# Antibody Fv substitutions against a Seonamhaeicola gamma-glutamylcyclotransferase family protein

The starting design was an antibody Fv modelled against a gamma-glutamylcyclotransferase family protein from Seonamhaeicola, with its light chain along a charged helical surface and its heavy chain reaching into neighbouring loops. All structures and changes in binding described here were computed, not measured.

Target sequence: MNKQYYFVYGTLKKGYCNHKLLRDSKKIRDYITRPEYSMVNLQSFPGVVKNGNTAIHGEIYEVVDEMIEKSLDKLEGYYKPNNKENLFNKEYFDIEGEKVFIYILNTSKVAIEKYQIIPTGKW

Starting design: VH: EVQLQQSGPELVKPGASVKMSCKASGYTFTSHFMHWVKQKPGQGLEWIGFINIFHGHTKYNEKFKGKATLTSDKSSSTAYMELSSLTSKDSAVYYCARYDLGGLPLDYWGQGTTLTVSS VL: DVLMTQTPLSLPVSLGDQASISCRSSQSVLYKNSLNLLEWYLQKPGQSPKLLIYKASDRFSGVPDRFSGSGSGTDFTLKISRVEAEDLGVYYCFQNLQPPDTFGGGTKLEIK

The two are predicted to dock like this:
């Protein structure tokens, strides 16, 4: 059984409407990324894109159940790597040698120019 | 009590469009997907697509792109499917079925809507 | 696309018989190490489909233990240890690992 780490920054956070998917997963800690991103307001949920100047505030979860991992992918509209139909792409960053997954908004799918930026990096 | 109540039978002419509904009750509508399935008389089940109620994101079987349009109305807890440019090949029973994000697949199905396309 | 092939198309039985239905996928429906996204549904005459089995082998709530699912990857089997009249109908396998989600062609369980 592989342990996988996920950084969540939107509706999957504790107290938010989709958190039930992570109810049985262990929260490792709150986390603030390097200031390399932008957070876009998609109204009902945020999206994070790379190549910006914002640190993103979120939570890291340890996920061991493959059904939970698949459910996260389904929620985020992630089908496979480099698929133009993905709503979010599944990427990662490293924390002290651990790979941590993050869902990055697919700008090939969503034209971000018409949405407001959340400059605080907090949803 | 989870219920998916579908709209009544439709008899339409070729070339028309039809919009059928699937009203959900007994659960949090925005925490699920809604799938749509076609079944021609005496034939098997064919997956049309789904809508993620929360995001509004849709995914279609390629065979139904341009034919089917999936939408929802969160305020009425109702999912919709519109079928356009109808032909006799579209005559079928159409089911909605919910998909729970927590790991249960298509655990509740609507009763089906019968569409008859006749000249 | 993942093609789901069921055999047999029709399975005549006597009540009390064991029945076995096969489902083969053209591509693996195994997610990572252990999760087979393969389901079985029963559609009785005049009714909507009902979930029987998910994750290839997990029985849905209220499904009798005479139903069992097995298999992994591309080859799956649904077994009914002692067929009862209420088990008659059409059985469908279904994969939802990758869109388009696909059903098998169905297996009609009917009286000899």
């Amino acid at each position: 059984m592989n342990k996988q780490y996920y950084f969540v920054y939107g509706t999957l956070k504790k107290g938010y409407c989709n958190h039930k998917l992570l109810r049985d997963s262990k929260k490792i800690r709150d986390y603030i990324t390097r200031p390399e991103y932008s957070m876009v307001n998609l109204q009902s949920f945020p999206g994070v894109v790379k190549n910006g100047n914002t640190a993103i505030h979120g939570e890291i979860y340890e996920v061991v159940d493959e059904m939970i991992e698949k459910s996260l992918d389904k929620l985020e509209g992630y089908y496979k790597p480099n698929n133009k139909e993905n709503l979010f792409n599944k990427e990662y960053f490293d924390i002290e040698g651990e790979k941590v997954f993050i869902y990055i908004l697919n700008t090939s799918k969503v034209a971000i120019e018409k949405y407001q930026i959340i400059p605080t990096g907090k949803w | 009590e989870v219920q998916l109540q579908q709209s009544g039978p439709e008899l339409v002419k070729p070339g028309a469009s039809v919009k059928m509904s699937c009203k959900a009750s007994g659960y949090t509508f925005t925490s699920h997907f809604m799938h749509w399935v076609k079944q021609k008389p005496g034939q098997g089940l064919e997956w049309i697509g789904f809508i993620n109620i929360f995001h509004g994101h849709t995914k279609y079987n390629e065979k139904f792109k341009g034919k089917a349009t999936l939408t929802s109305d969160k305020s009425s807890s109702t999912a919709y499917m519109e079928l356009s440019s109808l032909t006799s090949k579209d005559s079928a029973v159409y089911y909605c079925a919910r998909y729970d994000l927590g790991g249960l697949p298509l655990d509740y199905w609507g009763q089906g809507t019968t569409l008859t396309v006749s000249s | 696309d993942v093609l789901m092939t069921q055999t047999p198309l029709s399975l005549p039985v006597s009540l009390g018989d064991q029945a076995s239905i096969s489902c083969r996928s053209s591509q693996s429906v195994l997610y990572k190490n252990s999760l087979n996204l393969l389901e079985w549904y029963l559609q009785k005459p005049g009714q909507s489909p009902k979930l029987l089995i998910y994750k290839a082998s997990d029985r849905f709530s209220g499904v009798p233990d005479r139903f069992s699912g097995s298999g992994s990857g591309t080859d799956f089997t649904l077994k009914i240890s002692r067929v009862e009249a209420e088990d008659l109908g059409v059985y469908y396998c279904f994969q939802n690992l990758q869109p388009p989600d696909t059903f098998g062609g169905g297996t009609k369980l009917e009286i000899k």

The prefixes H: and L: mark the heavy and light chains, and unprefixed residues belong to the target. Numbering runs sequentially along each chain.

CDR-L1 lay against Glu66, Met67, Glu69 and Lys70, while CDR-H3 met Leu21, Ser71, Lys74 and Leu75. CDR-H2 touched Phe45, Leu75, Tyr79 and Leu87, among others. Each trial tested a substitution against the reference, meaning the best design up to that point.

## CDR-L1 at Glu66

Trial 1 was L:p.Asn33Lys, at a residue whose backbone and side chain both hydrogen-bonded to Glu66. The variant ranked level with the reference and was not kept. Lysine retained the backbone bond and traded the side-chain bond for one to Asn2, apparently an even exchange.

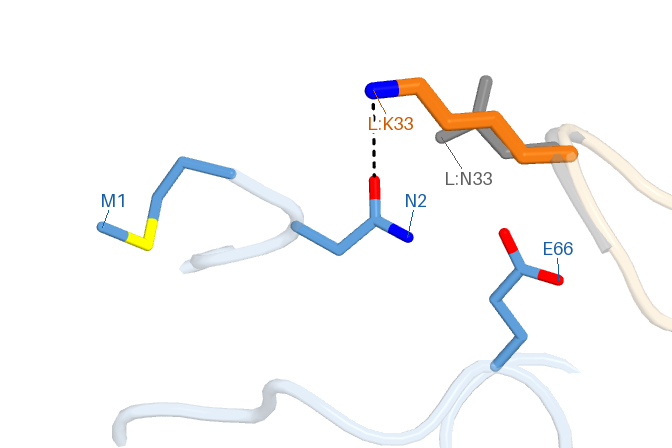
L:p.Asn33Lys beside Met1, Asn2 and Glu66, with the old side chain gray, the new one orange and target residues blue. Each close-up shows one of several predicted models, with close polar atoms joined by dashes; the discussion ignores those that don't recur across predictions.

## The heavy chain around Leu75

In trial 2, H:p.Asn52Leu replaced a CDR-H2 asparagine that hydrogen-bonded to the Leu75 backbone. Predicted binding was about the same, so the reference stood. Leucine packed against Leu75, and this nonpolar contact may have offset the lost bond.

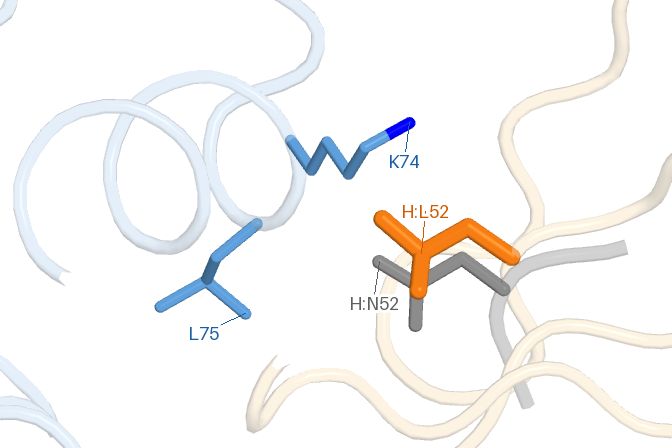
H:p.Asn52Leu with Lys74 and Leu75.

Trial 3 tested H:p.His55Leu. The histidine rested against Phe45, Leu75 and Leu87 and hydrogen-bonded to the Leu75 backbone. The ranking hardly moved, and histidine stayed. Leucine kept only the Phe45 and Leu87 contacts, suggesting that the backbone bond was dispensable.

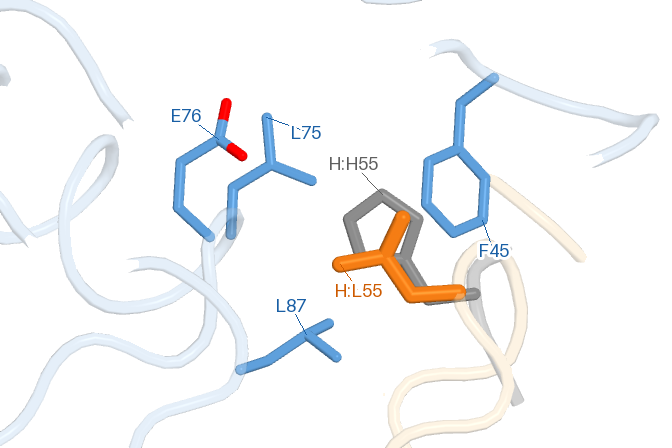
H:p.His55Leu among Phe45, Leu75, Glu76 and Leu87.

Trial 4, H:p.His55Tyr, put a larger ring against the same hydrophobic residues. It was predicted to strengthen binding and became the reference. Tyrosine preserved the packing, added contact with Glu76 and hydrogen-bonded to it, although H:Phe54 left Phe45 and H:Tyr99 lost its bond to Lys74. The likely advantage was a side chain that covered the nonpolar patch while offering a polar tip to the acid.

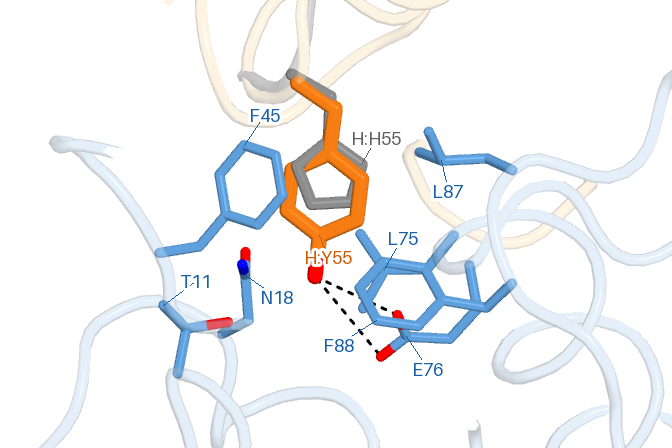
H:p.His55Tyr near Thr11, Phe45, Leu75, Glu76 and Leu87.

Trial 5 made H:p.Phe33Trp in CDR-H1, where phenylalanine lay against Lys74 and Leu75. This variant was expected to be a weaker binder and was dropped. Tryptophan touched the same residues and H:Tyr99 regained its Lys74 bond, but H:Tyr55 lost its bond to Glu76. The extra bulk may have disturbed the adjacent loop.

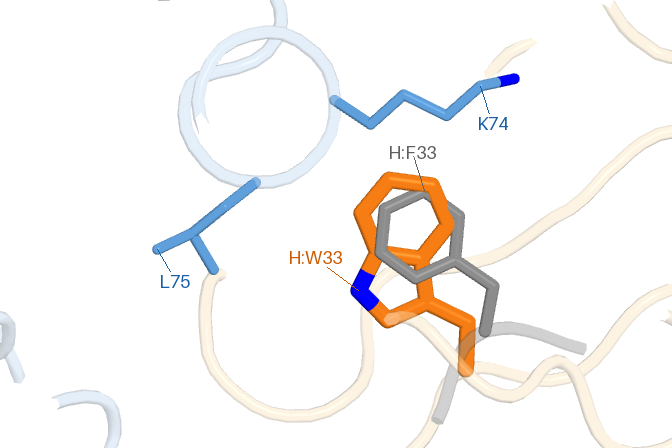
H:p.Phe33Trp with Lys74 and Leu75.

H:p.Tyr55Trp, in trial 6, replaced the tyrosine that spanned the hydrophobic patch and bonded to Glu76. It ranked far lower and was discarded. Tryptophan kept the packing and even reached Phe88, but made no bond to Glu76. Histidine and leucine had also lacked that bond, so the size of the drop may also reflect a poor fit of the broad indole.

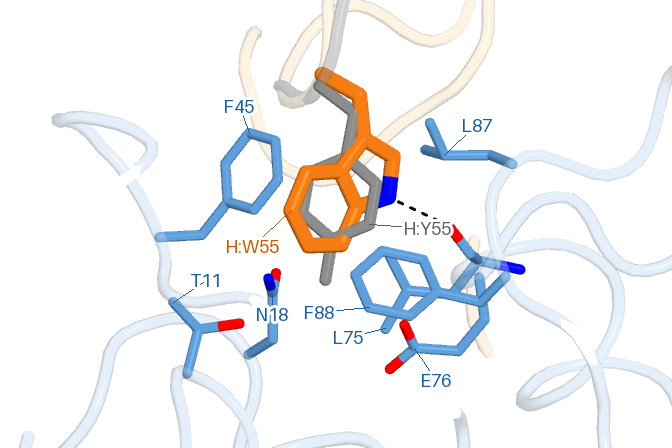
H:p.Tyr55Trp near Phe45, Leu75, Glu76, Leu87 and Phe88.

## CDR-L1 along the helix

Trial 7 introduced L:p.Tyr31Asn, removing a ring that lay across Glu66 and Lys70. The substitution was predicted to weaken binding greatly, and tyrosine stayed. The variant could not be placed reliably on the target, so its contacts were unknown. Plausibly, the ring's broad contact with these long side chains helped seat the light chain.

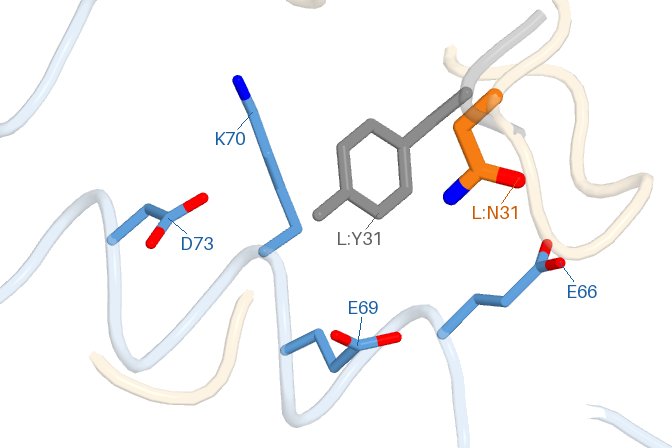
L:p.Tyr31Asn, overlaid on the reference pose, with Glu66, Glu69, Lys70 and Asp73.

## The heavy chain near Lys20

Trial 8 was H:p.Ser31Lys, at a CDR-H1 serine that only grazed Lys20 in the reference. No real change in binding was predicted, and it was not adopted. Lysine leaned on Cys17, H:Phe54 returned to Phe45 and H:Lys59 formed a salt bridge with Glu85. These added contacts did not explain the flat result.

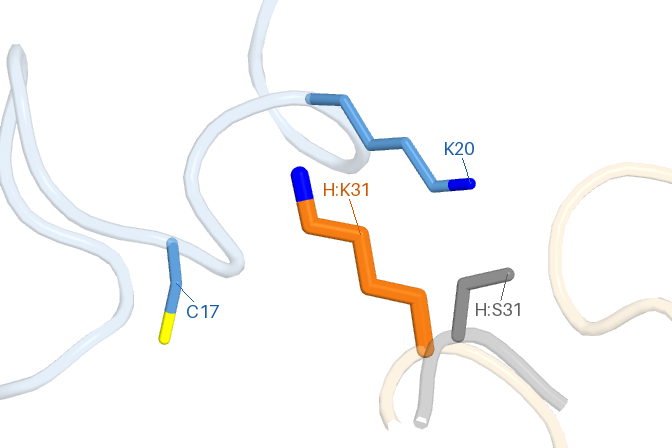
H:p.Ser31Lys with Cys17 and Lys20.

In trial 9, H:p.Gly102Glu added a side chain in CDR-H3, where glycine had scarcely brushed Met67. The variant was expected to be a stronger binder and became the reference. Glutamate packed against Lys20 and formed a salt bridge with Arg23. Elsewhere, H:Lys59 paired with Glu85 and H:Leu101 met Lys74, while L:Leu35 and L:Leu97 lost backbone bonds. Reaching surface that glycine could not cover probably helped.

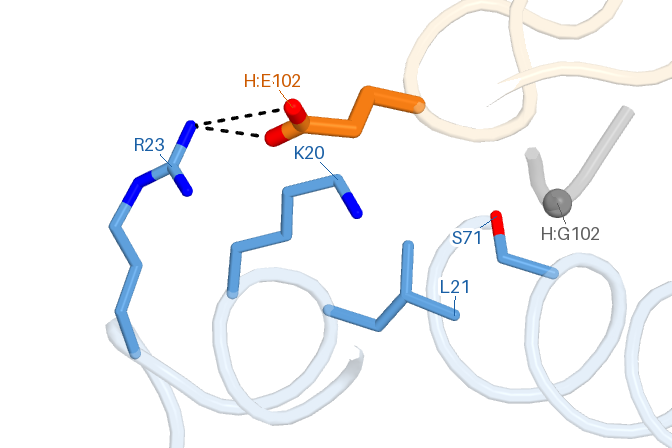
H:p.Gly102Glu with Lys20, Leu21, Arg23 and Ser71, the previous binder overlaid on the new pose.

Trial 10, H:p.Glu102Ile, exchanged that partner of Lys20 and Arg23 for a hydrophobic residue. It ranked about equally, so glutamate remained. Isoleucine packed against Leu21 instead. The salt bridge therefore seemed optional, and the gain over glycine more likely came from occupying the site.

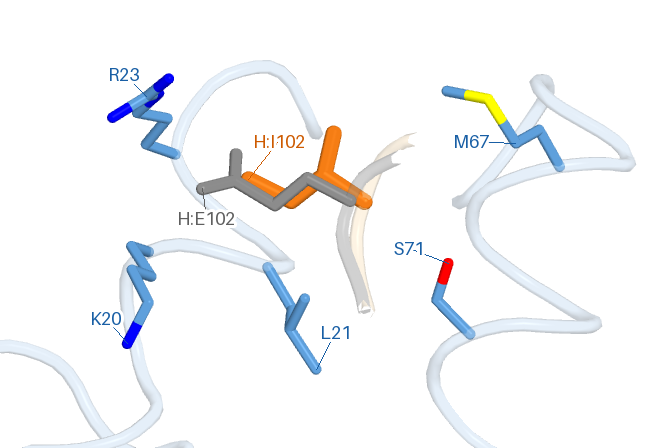
H:p.Glu102Ile near Lys20, Leu21 and Arg23.

## Around Lys74, Glu76 and Tyr79

Trial 11 used H:p.Phe33Leu to shrink a residue that rested on Lys74. Expected binding was essentially unchanged, and phenylalanine was retained. Leucine made no lasting target contact, while H:Phe54 picked up Phe45 and H:Tyr55 gained Phe88 but lost a bond to Thr11. This position appeared to tolerate less bulk better than more.

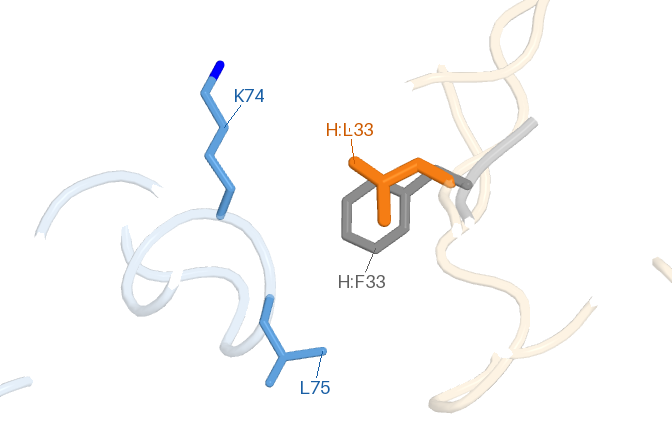
H:p.Phe33Leu with Lys74 and Leu75.

Trial 12 was H:p.Tyr55Lys. In the reference, the tyrosine hydrogen-bonded to Thr11 and Glu76 while covering Phe45, Leu75 and Leu87. The two designs ranked alike, and tyrosine stayed. Lysine laid its carbon chain over the same patch and formed a salt bridge with Glu76. Nonpolar packing plus a polar link to Glu76, rather than aromaticity, seemed to be what this site favored.

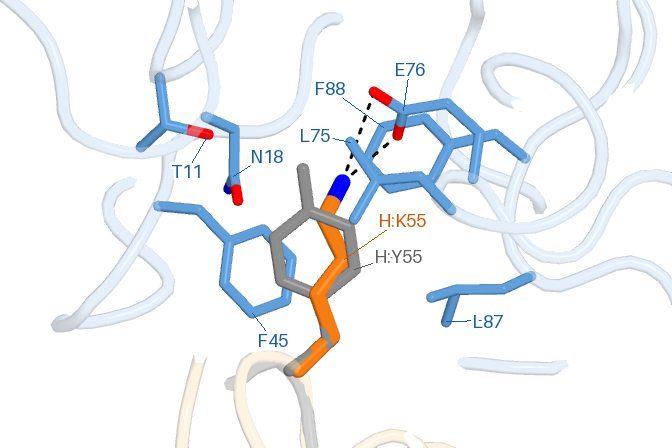
H:p.Tyr55Lys near Thr11, Phe45, Leu75, Glu76 and Leu87.

In trial 13, L:p.Asn96Tyr altered a CDR-L3 residue that bonded to Lys74 through both backbone and side chain. It was predicted to weaken binding and was set aside. Tyrosine kept only the backbone bond, though L:Leu97 regained one to Lys70. The compact amide probably suited the Lys74 amine better than a large ring did.

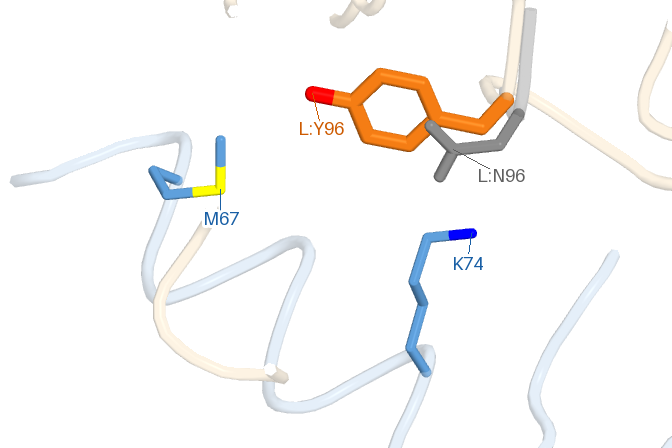
L:p.Asn96Tyr with Met67 and Lys74.

Trial 14 tested H:p.Phe50Ile in CDR-H2, where the ring made only marginal contact with Tyr79. The variant was expected to be a much weaker binder and was not kept. Isoleucine had no persistent target contact. The bonds from H:Tyr55 to Glu76 and from the L:Asn96 side chain to Lys74 disappeared, despite new packing at Leu21 and Leu75. Direct contacts could not explain so large a drop, and the phenylalanine may have supported the surrounding loops.

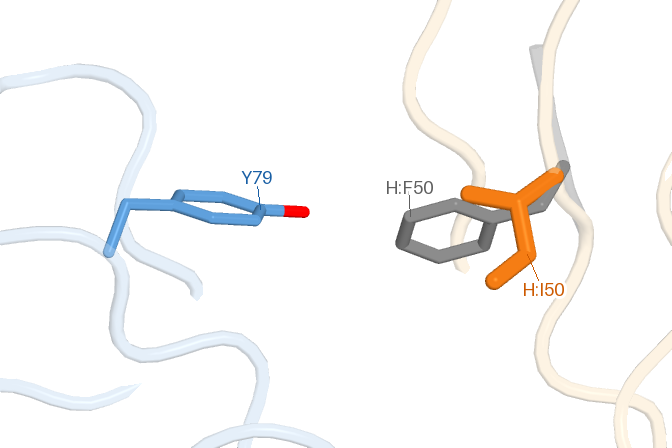
H:p.Phe50Ile beside Tyr79.

## Backbone contacts at Lys70 and Leu75

L:p.Leu97Ile, in trial 15, changed a CDR-L3 residue that just skimmed Lys70. It ranked neither higher nor lower, leaving the reference in place. The isoleucine backbone hydrogen-bonded to Lys70, a bond that had come and gone in other trials and seemed to count for little.

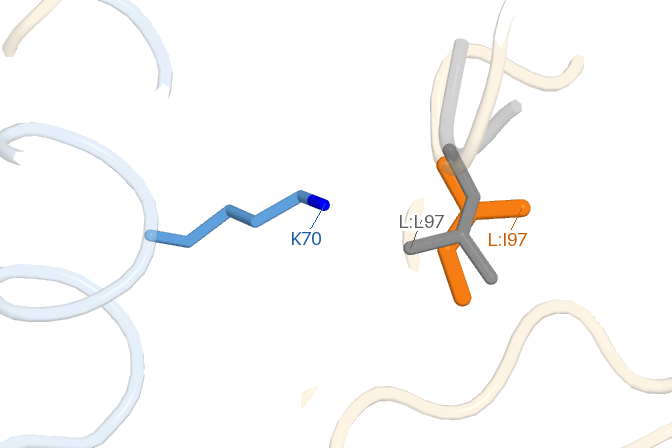
L:p.Leu97Ile beside Lys70.

Trial 16 made H:p.Asn52Glu at the asparagine bonded to the Leu75 backbone. The variant ranked lower and was dropped. Glutamate hardly reached Leu75, H:Tyr55 lost its Glu76 bond, and H:Leu101 shifted from Lys74 to Leu21. A carboxylate cannot donate a hydrogen bond to a backbone carbonyl and, unlike leucine, probably offered no useful packing in exchange.

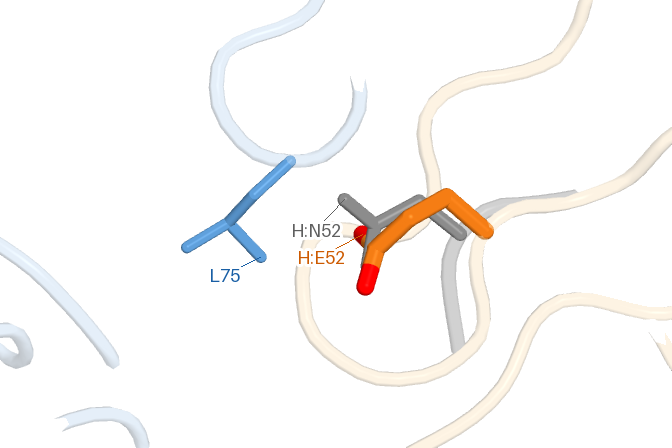
H:p.Asn52Glu beside Leu75.

## The interface as a whole

The best design carried H:p.His55Tyr and H:p.Gly102Glu. It ranked far higher than the start, with a confidently predicted interface.

Final design: VH: EVQLQQSGPELVKPGASVKMSCKASGYTFTSHFMHWVKQKPGQGLEWIGFINIFYGHTKYNEKFKGKATLTSDKSSSTAYMELSSLTSKDSAVYYCARYDLEGLPLDYWGQGTTLTVSS VL: DVLMTQTPLSLPVSLGDQASISCRSSQSVLYKNSLNLLEWYLQKPGQSPKLLIYKASDRFSGVPDRFSGSGSGTDFTLKISRVEAEDLGVYYCFQNLQPPDTFGGGTKLEIK

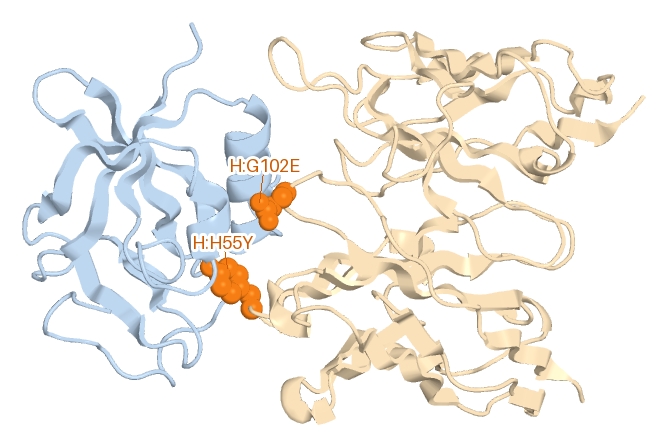
The final complex, with the target pale blue, the binder pale orange and the substituted side chains as orange spheres.

The predictions favored a residue at H:55 that could cover Phe45, Leu75 and Leu87 while engaging Glu76, either tyrosine or lysine. At H:102 they favored a side chain over glycine, with glutamate toward Lys20 and Arg23 or isoleucine toward Leu21 serving about equally. They also favored keeping the ring of L:Tyr31 against Glu66 and Lys70, the amide of L:Asn96 at Lys74, and H:Phe50 despite its minimal target contact. H:52 accepted either a hydrogen-bond donor or a hydrophobic residue beside Leu75.

The substitutions to avoid, by these predictions, were tryptophan at H:33 or H:55, glutamate at H:52, tyrosine at L:96, and the smaller replacements tried at L:31 and H:50.